Client: Which surface does this nanobody cover? Its target is a putative cytoplasmic protein from Gammaproteobacteria.

Target: MSSGCGFPGAPASPALTPGCYGCTAPPGVADNVITEVFMQYSNQQRARVIHVEESDRLSFLPYLFGDDFMIAEMQVYALASKMITGYEGGFWHFIRLPDGGGYMMPDCGPVHLVNSENWFDRTVSADAAGIILTSLAINRRLWAHHDCDNAALTHLFRKRDAQLWSHIEFHPECNEIYAALD

Starting nanobody: QVQLQESGGGLVQAGGSLRLSCAASGRAKGLRYMGWFRQAPGKEREFVAAINLRDGATYDADSVKGRFAISRDNAKNTVYLQMNSLKPEDTAVYYCAARFGKFFDFTAESFLYWGQGTQVTVSS

This is the structural model for those sequences.
Amino acid sequence: MSSGCGFPGAPASPALTPGCYGCTAPPGVADNVITEVFMQYSNQQRARVIHVEESDRLSFLPYLFGDDFMIAEMQVYALASKMITGYEGGFWHFIRLPDGGGYMMPDCGPVHLVNSENWFDRTVSADAAGIILTSLAINRRLWAHHDCDNAALTHLFRKRDAQLWSHIEFHPECNEIYAALD
Amino acid sequence: QVQLQESGGGLVQAGGSLRLSCAASGRAKGLRYMGWFRQAPGKEREFVAAINLRDGATYDADSVKGRFAISRDNAKNTVYLQMNSLKPEDTAVYYCAARFGKFFDFTAESFLYWGQGTQVTVSS
């Protein structure tokens, strides 16, 4: 069973998906201006994510984690309780990656996140924290499925792991995320 | 983006040796594993060897154990595959591969980045 996070009355996150193109009126100006606009445009495309709408929340975690979705979701919340200083629960956004997979992200400001296993002790954005916690949960569940010879879930979680890591390399906080996951 | 560039392939007689190199460039800081896969004509890509870039632990396929050795030079972001006692069965395109993250299970789909490959041909 899914956690109690994300009930229908929660604040919608109808805000533009990070990386969505806004209305830019590129002028007919010099090549260097066009190049700068193109580079911004390309970076937004590479970093863009899709916030899962309220109507799709019930289907997202089964999509992300397959039949393991209840356990995987609980692992994310358990890691949040362990690693976020002063964590008190709350609403979580579900974030879909355009090329497949996704992650969970707490609805809060920056968080103090501590990974005692690798001595990480930094304040990061909620987005980076969500990526870190989801990646750790995926990794733990991947090993579990692999060690239990569950081929279908091992294949799924290997794919989700790769998809999230592919997103991490373009993240503005990639160095913090690398350090937290080291 | 991470880019991988292989070198050192070529033609060698059975019993001979070659050393393959793979240099990683771009956003290569933080890579956890690098390694080698090979693909002979008509066959699937198979694992050869890998190294954990953080602690130096190495992994070898049974078919090459004792003959091939993987090593690293972290200062140059480069890994090497020393191939000794080469056999005609070792003839293949050798691909360098790399990944972030701690999971590793000897499968090609565990790796995010790939080089273009370098041909190794072992003549009788």

Consultant: A mostly helical face, where the target's hydrophobic L142, W143, W165 and Y178 lie among the charged R158, D161, E169 and D182. The nanobody meets it mainly through its CDR3 loop. All structures and outcomes here are computed, with nothing measured in a lab.

Numbering is sequential along each chain, and every residue we name above 124 is the target's. Each step mutates the reference, the best nanobody so far.

Client: What about R32->L + G101->E + F103->W? R32 in CDR1 forms a salt bridge with D182. In CDR3, G101 grazes W165 and F103 rests against L142, W143 and H146.

Consultant: It comes out far behind in the prediction. No reliable pose emerges, so contacts cannot explain why.

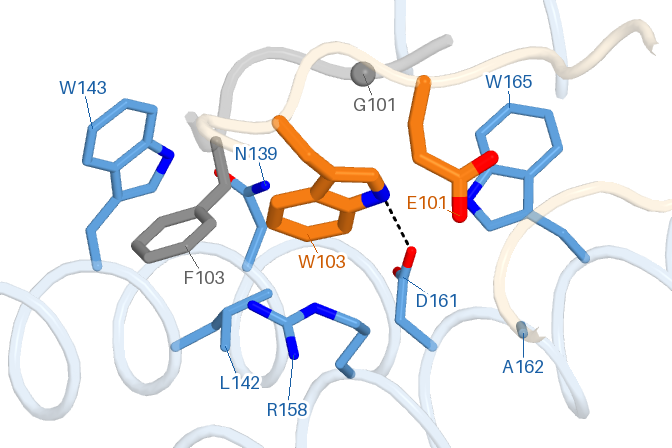
F103->W and G101->E near L142, W143 and W165, with old side chains gray, new ones orange and target residues blue. In every panel, a dashed line is a polar contact in that particular model; a bond that most other predictions lack is treated as absent in the text.

Client: And G101->N + T107->A, both in CDR3? G101 only brushes W165, as T107 does R158.

Consultant: That variant is much less likely to bind, by the model. Its placement is uncertain, and neither mutation can be blamed alone.

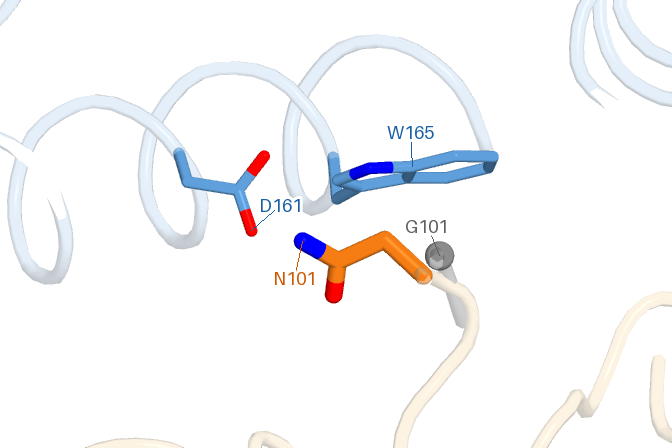
G101->N near D161 and W165, overlaid on the reference pose.

Client: How about G101->T + F103->V, changing the glycine beside W165 and the ring on L142, W143 and H146?

Consultant: The pair is computed to be strongly unfavorable. There is no dependable pose, though valine may be too short to cover that patch.

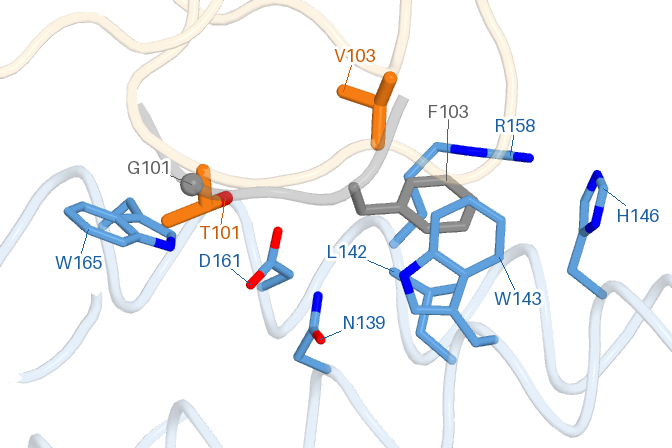
F103->V and G101->T near L142, W143, H146 and W165, overlaid on the reference pose.

Client: Take D105->E + L112->I + Y113->R in CDR3. D105 pairs with R158, L112 touches A162, and Y113 lies against E169 and hydrogen-bonds to it.

Consultant: This falls far behind in the prediction. Glutamate and arginine look like good charge matches for their partners, but no trustworthy pose shows them pairing.

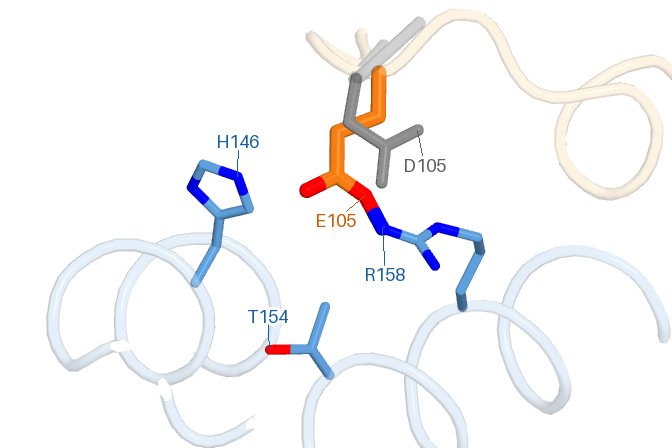
D105->E near H146, T154 and R158.

Client: What of G101->L + D105->E + Y113->W? The originals skim W165, pair with R158 and hydrogen-bond to E169, respectively.

Consultant: By the model, binding is much less likely. The pose is unresolved. D105->E keeps the charge while lengthening its reach, but its own effect isn't isolated.

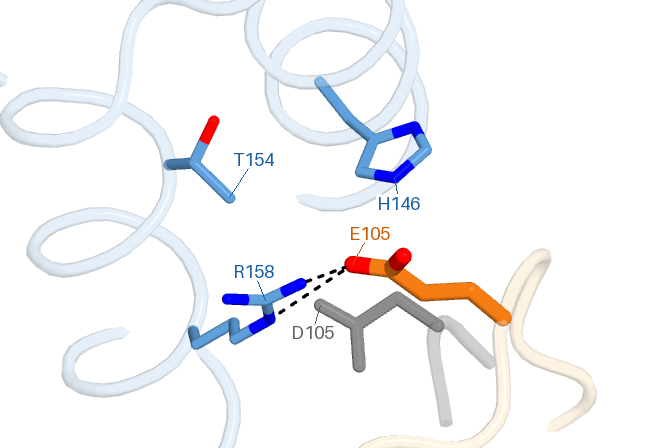
D105->E beside the target's R158, with H146 and T154.

Client: And R99->S + F100->G + L112->M? In CDR3, R99 pairs with D161, F100 lies on W165 and Y178, and L112 meets A162.

Consultant: They are computed to be very unfavorable, so the start remains the reference. No clear pose results; removing two large side chains plausibly strips away contact surface.

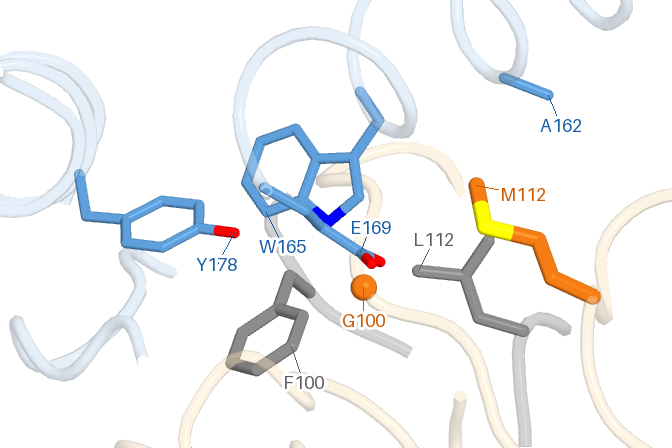
L112->M and F100->G near A162, W165 and Y178.

Client: What about F100->R + S110->M? F100 covers W165 and Y178, while S110, also in CDR3, hardly reaches R158.

Consultant: This comes out ahead in the prediction and becomes the reference. R100 keeps both aromatic partners, and M110 settles against R158 and D161. The pose shifts, bringing T107 onto R158, while E109 loses its bonds to H155 and R158, and L112 leaves A162. Arginine's flat, positive tip suits aromatic rings, and methionine probably fills space serine left open. Either could supply the gain.

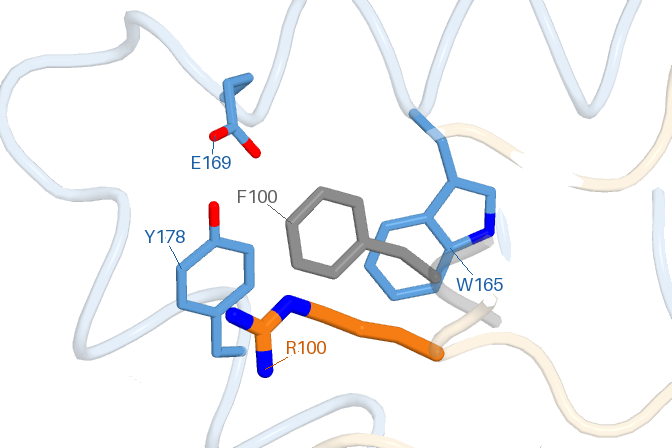
F100->R near W165, E169 and Y178.

Client: Then R100->E + Y113->R? R100 lies on W165 and Y178, and Y113 hydrogen-bonds to E169.

Consultant: The result is far less likely to bind, by the model. In a shifted pose, R113 forms a salt bridge with E169, but E100 retains only W165. The new charge pair apparently cannot repay the packing lost at Y178 and E169.

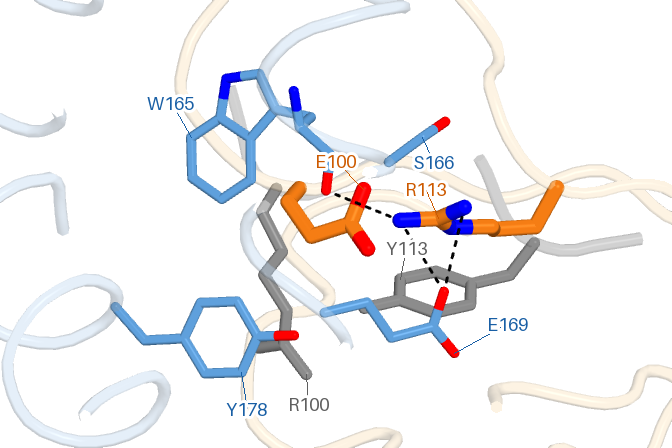
Y113->R and R100->E near W165, E169 and Y178.

Client: Consider F103->Y + F104->E + Y113->N. F103 covers L142, W143 and H146, neighboring F104 grazes W143, and Y113 holds E169.

Consultant: The prediction puts it far behind. The nanobody sits differently, with Y103 on W143 and neither E104 nor N113 in lasting contact. Trading two rings for smaller polar groups may remove support for the earlier pose.

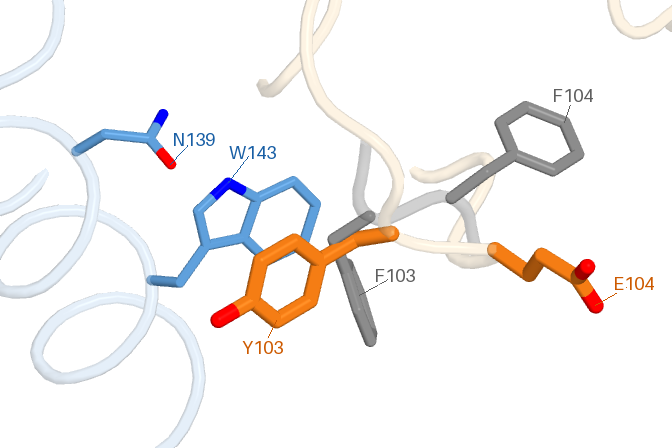
F103->Y and F104->E near N139 and W143, with the old binder overlaid on the new pose.

Client: And R100->T + G101->T? R100 spans W165 and Y178, while G101 just brushes W165.

Consultant: That is computed to be highly unfavorable. No pose is reliable; adjacent branched side chains might restrict the loop, but that is conjecture.

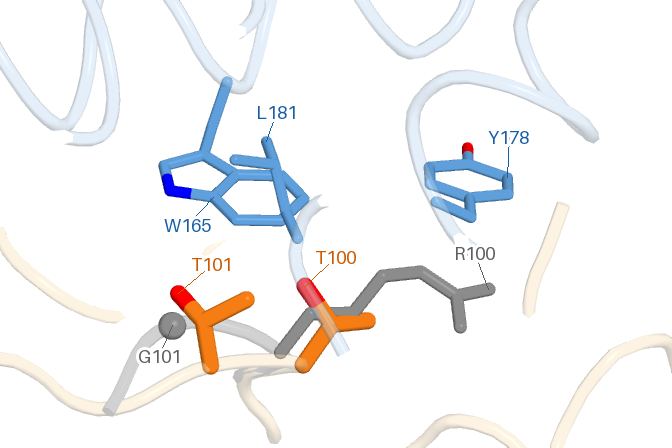
R100->T and G101->T near W165, Y178 and L181, overlaid on the reference pose.

Client: How does R32->Y + F103->L fare? R32 now scarcely meets D182, and F103 sits on L142, W143 and H146.

Consultant: It comes out behind in the prediction. As the pose shifts, Y32 leans on D182, but L103 merely grazes W143. Losing the ring's broad coverage probably outweighs the CDR1 contact.

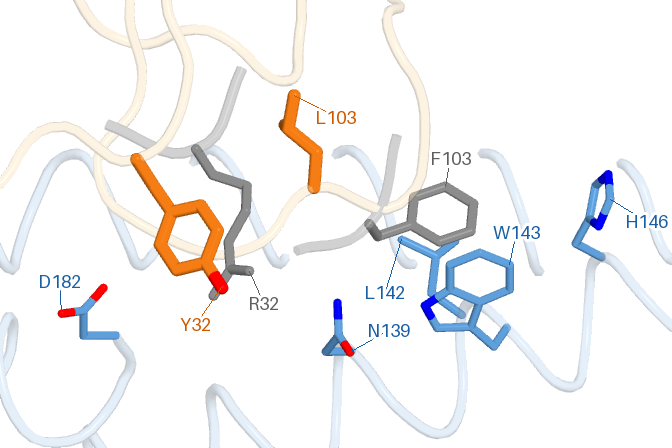
F103->L and R32->Y near L142, W143, H146 and D182.

Client: What about F104->M + D105->L? F104 lightly touches W143, and D105 forms a salt bridge with R158.

Consultant: By the model, this is much less likely to bind. M104 meets W143, L105 meets L142 and H146, and E109 regains its bridge to R158. Even so, the aspartate's charge or the phenylalanine's shape seems to matter more than those additions.

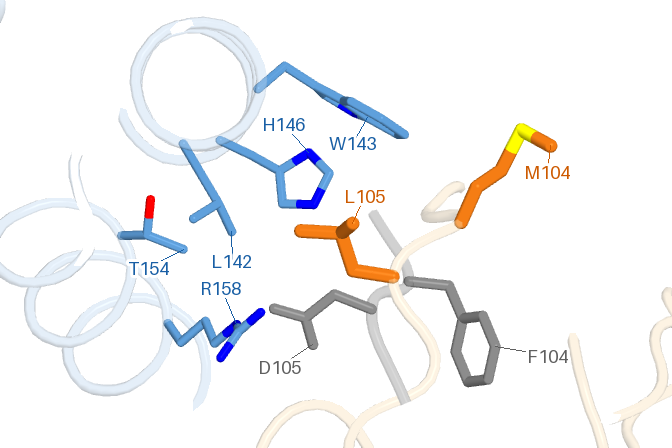
D105->L and F104->M near L142, W143, H146 and R158.

Client: And R54->K + R100->Y + F103->L? R54 in CDR2 pairs with D182, R100 covers W165 and Y178, and F103 covers L142, W143 and H146.

Consultant: Together they are computed to be strongly unfavorable. In the shifted pose, K54 keeps the salt bridge, and Y100 keeps both rings and adds E169. L103 has no consistent partner, making it the likeliest culprit.

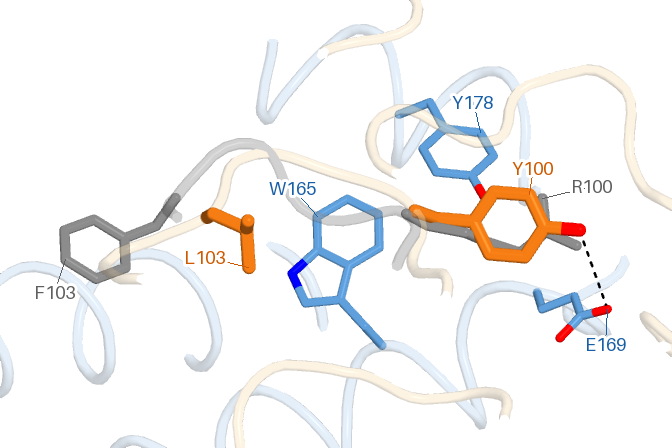
R100->Y and F103->L with W165, E169 and Y178, the old binder overlaid on the new pose.

Client: Take R100->G + L112->V. R100 rests on W165 and Y178, and L112 now lies against S166 and E169.

Consultant: It lands far behind in the prediction. Both replacements only skim W165, suggesting they are too small to fill this part of the interface.

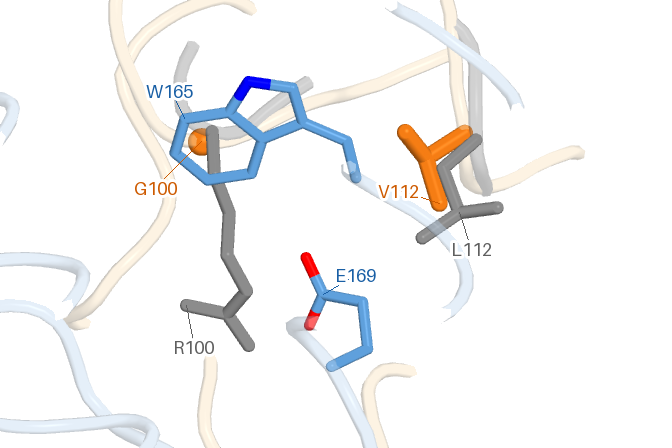
L112->V and R100->G near W165 and E169, with the old binder overlaid on the new pose.

Client: What of F103->Y + T107->A? F103 contacts L142, W143 and H146, and T107 rests on R158.

Consultant: This one is more likely to bind, by the model, and is the new reference. With a shift in pose, Y103 keeps those partners and adds a backbone hydrogen bond with N139, while A107 still meets R158. Tyrosine likely preserves the aromatic fit, though the credit cannot be divided. Each mutation appeared earlier in a losing combination, so context matters.

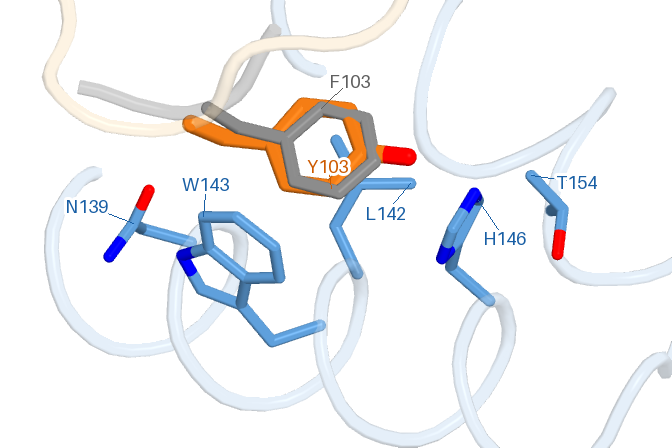
F103->Y near N139, L142, W143 and H146.

Client: Then R99->L + L112->F + Y113->N? R99 pairs with D161, L112 touches S166, and Y113 hydrogen-bonds to E169.

Consultant: The set is computed to be unfavorable. F112 spreads over W165, S166 and E169, but L99 makes no stable contact and N113 hardly reaches E169. The pose shifts, and Y103 loses N139 and W143. Those losses probably outweigh the gains, which include a salt bridge from R100 to E169.

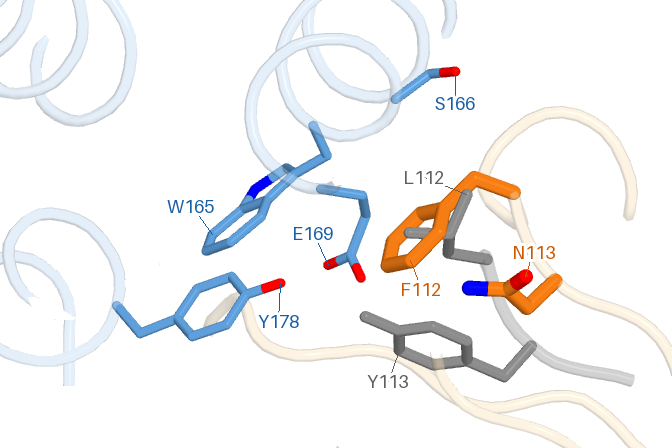
L112->F and Y113->N near W165, S166 and E169.

Client: How about G30->Y + R54->K + G101->N? G30 in CDR1 grazes D182, R54 pairs with it, and G101 brushes W165.

Consultant: The prediction puts it ahead, making it the reference. Y30 lies across Y178, A179 and D182, and N101 rests on W165, while K54 only skims D182. The pose shifts: K102 takes over the backbone hydrogen bond with N139, and Y103 leaves W143 and hydrogen-bonds to D161, which R99 releases. Side chains in place of glycines may add enough surface to offset the lost salt bridges, but no mutation is isolated.

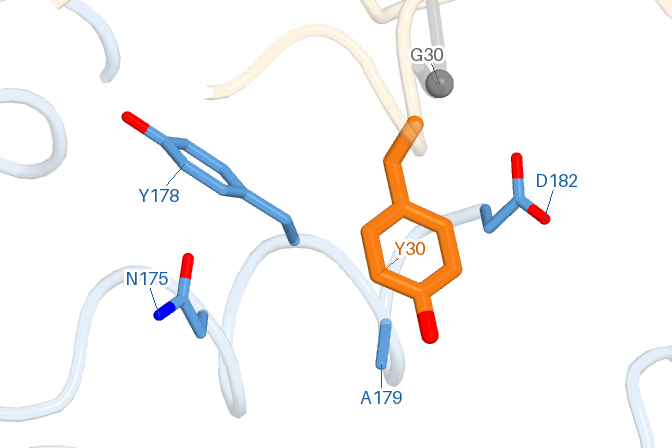
G30->Y near N175, Y178, A179 and D182.

Client: And Y30->W + Y103->T + F104->K? Y30 covers Y178, A179 and D182, Y103 meets L142 and D161, and F104 now lies on L142, W143, H146 and R158.

Consultant: Binding is far less likely, by the model. W30 keeps the same partners, T103 hydrogen-bonds to N139, and K104 finds no lasting contact. The likely cost is removing both rings from the hydrophobic patch around L142.

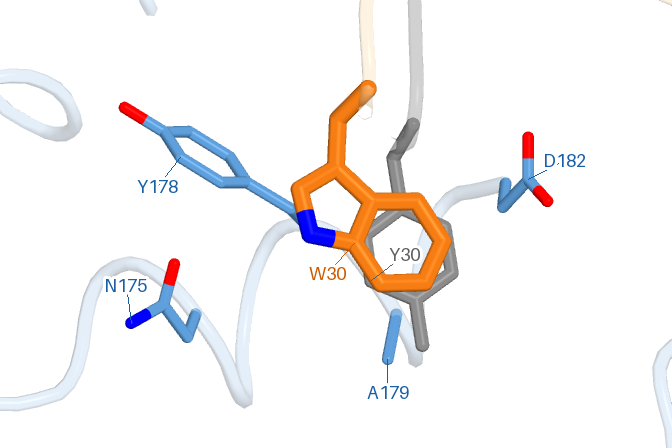
Y30->W near N175, Y178, A179 and D182.

Client: Which design is best overall?

Consultant: The one carrying G30->Y + R54->K + F100->R + G101->N + F103->Y + T107->A + S110->M. It comes out far ahead of the start in the prediction, with a confidently modelled interface.

Its sequence: QVQLQESGGGLVQAGGSLRLSCAASGRAKYLRYMGWFRQAPGKEREFVAAINLKDGATYDADSVKGRFAISRDNAKNTVYLQMNSLKPEDTAVYYCAARRNKYFDFAAEMFLYWGQGTQVTVSS

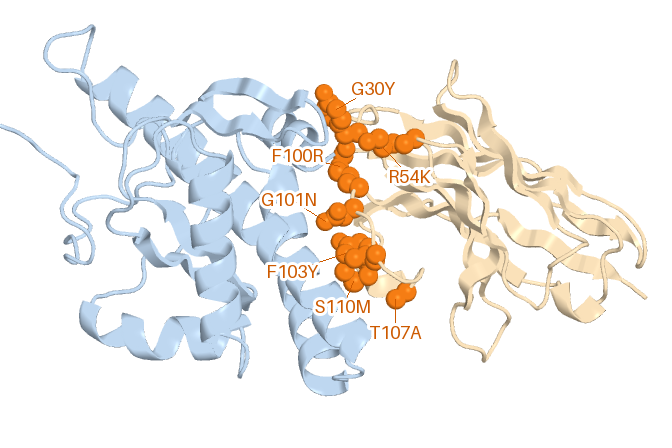
The whole final complex, target pale blue and binder pale orange, with side chains that differ from the start as orange spheres.

Client: So what does this target want from a binder?

Consultant: The predictions favor aromatic coverage, with Y103 and F104 around the target's L142, W143 and H146, and Y30 over Y178, A179 and D182. They favor a large, flat-ended side chain at 100, here arginine, across W165 and Y178, with N101 and L112 also against W165. The target's R158 is met by acidic D105 and E109 plus the long M110, and its E169 by the ring and hydrogen bond of Y113.

They argue against small or aliphatic residues at 103, charges at 104, small or acidic residues at 100, and replacing D105 or Y113. Since every step combines mutations, these preferences are inferences from recurring patterns.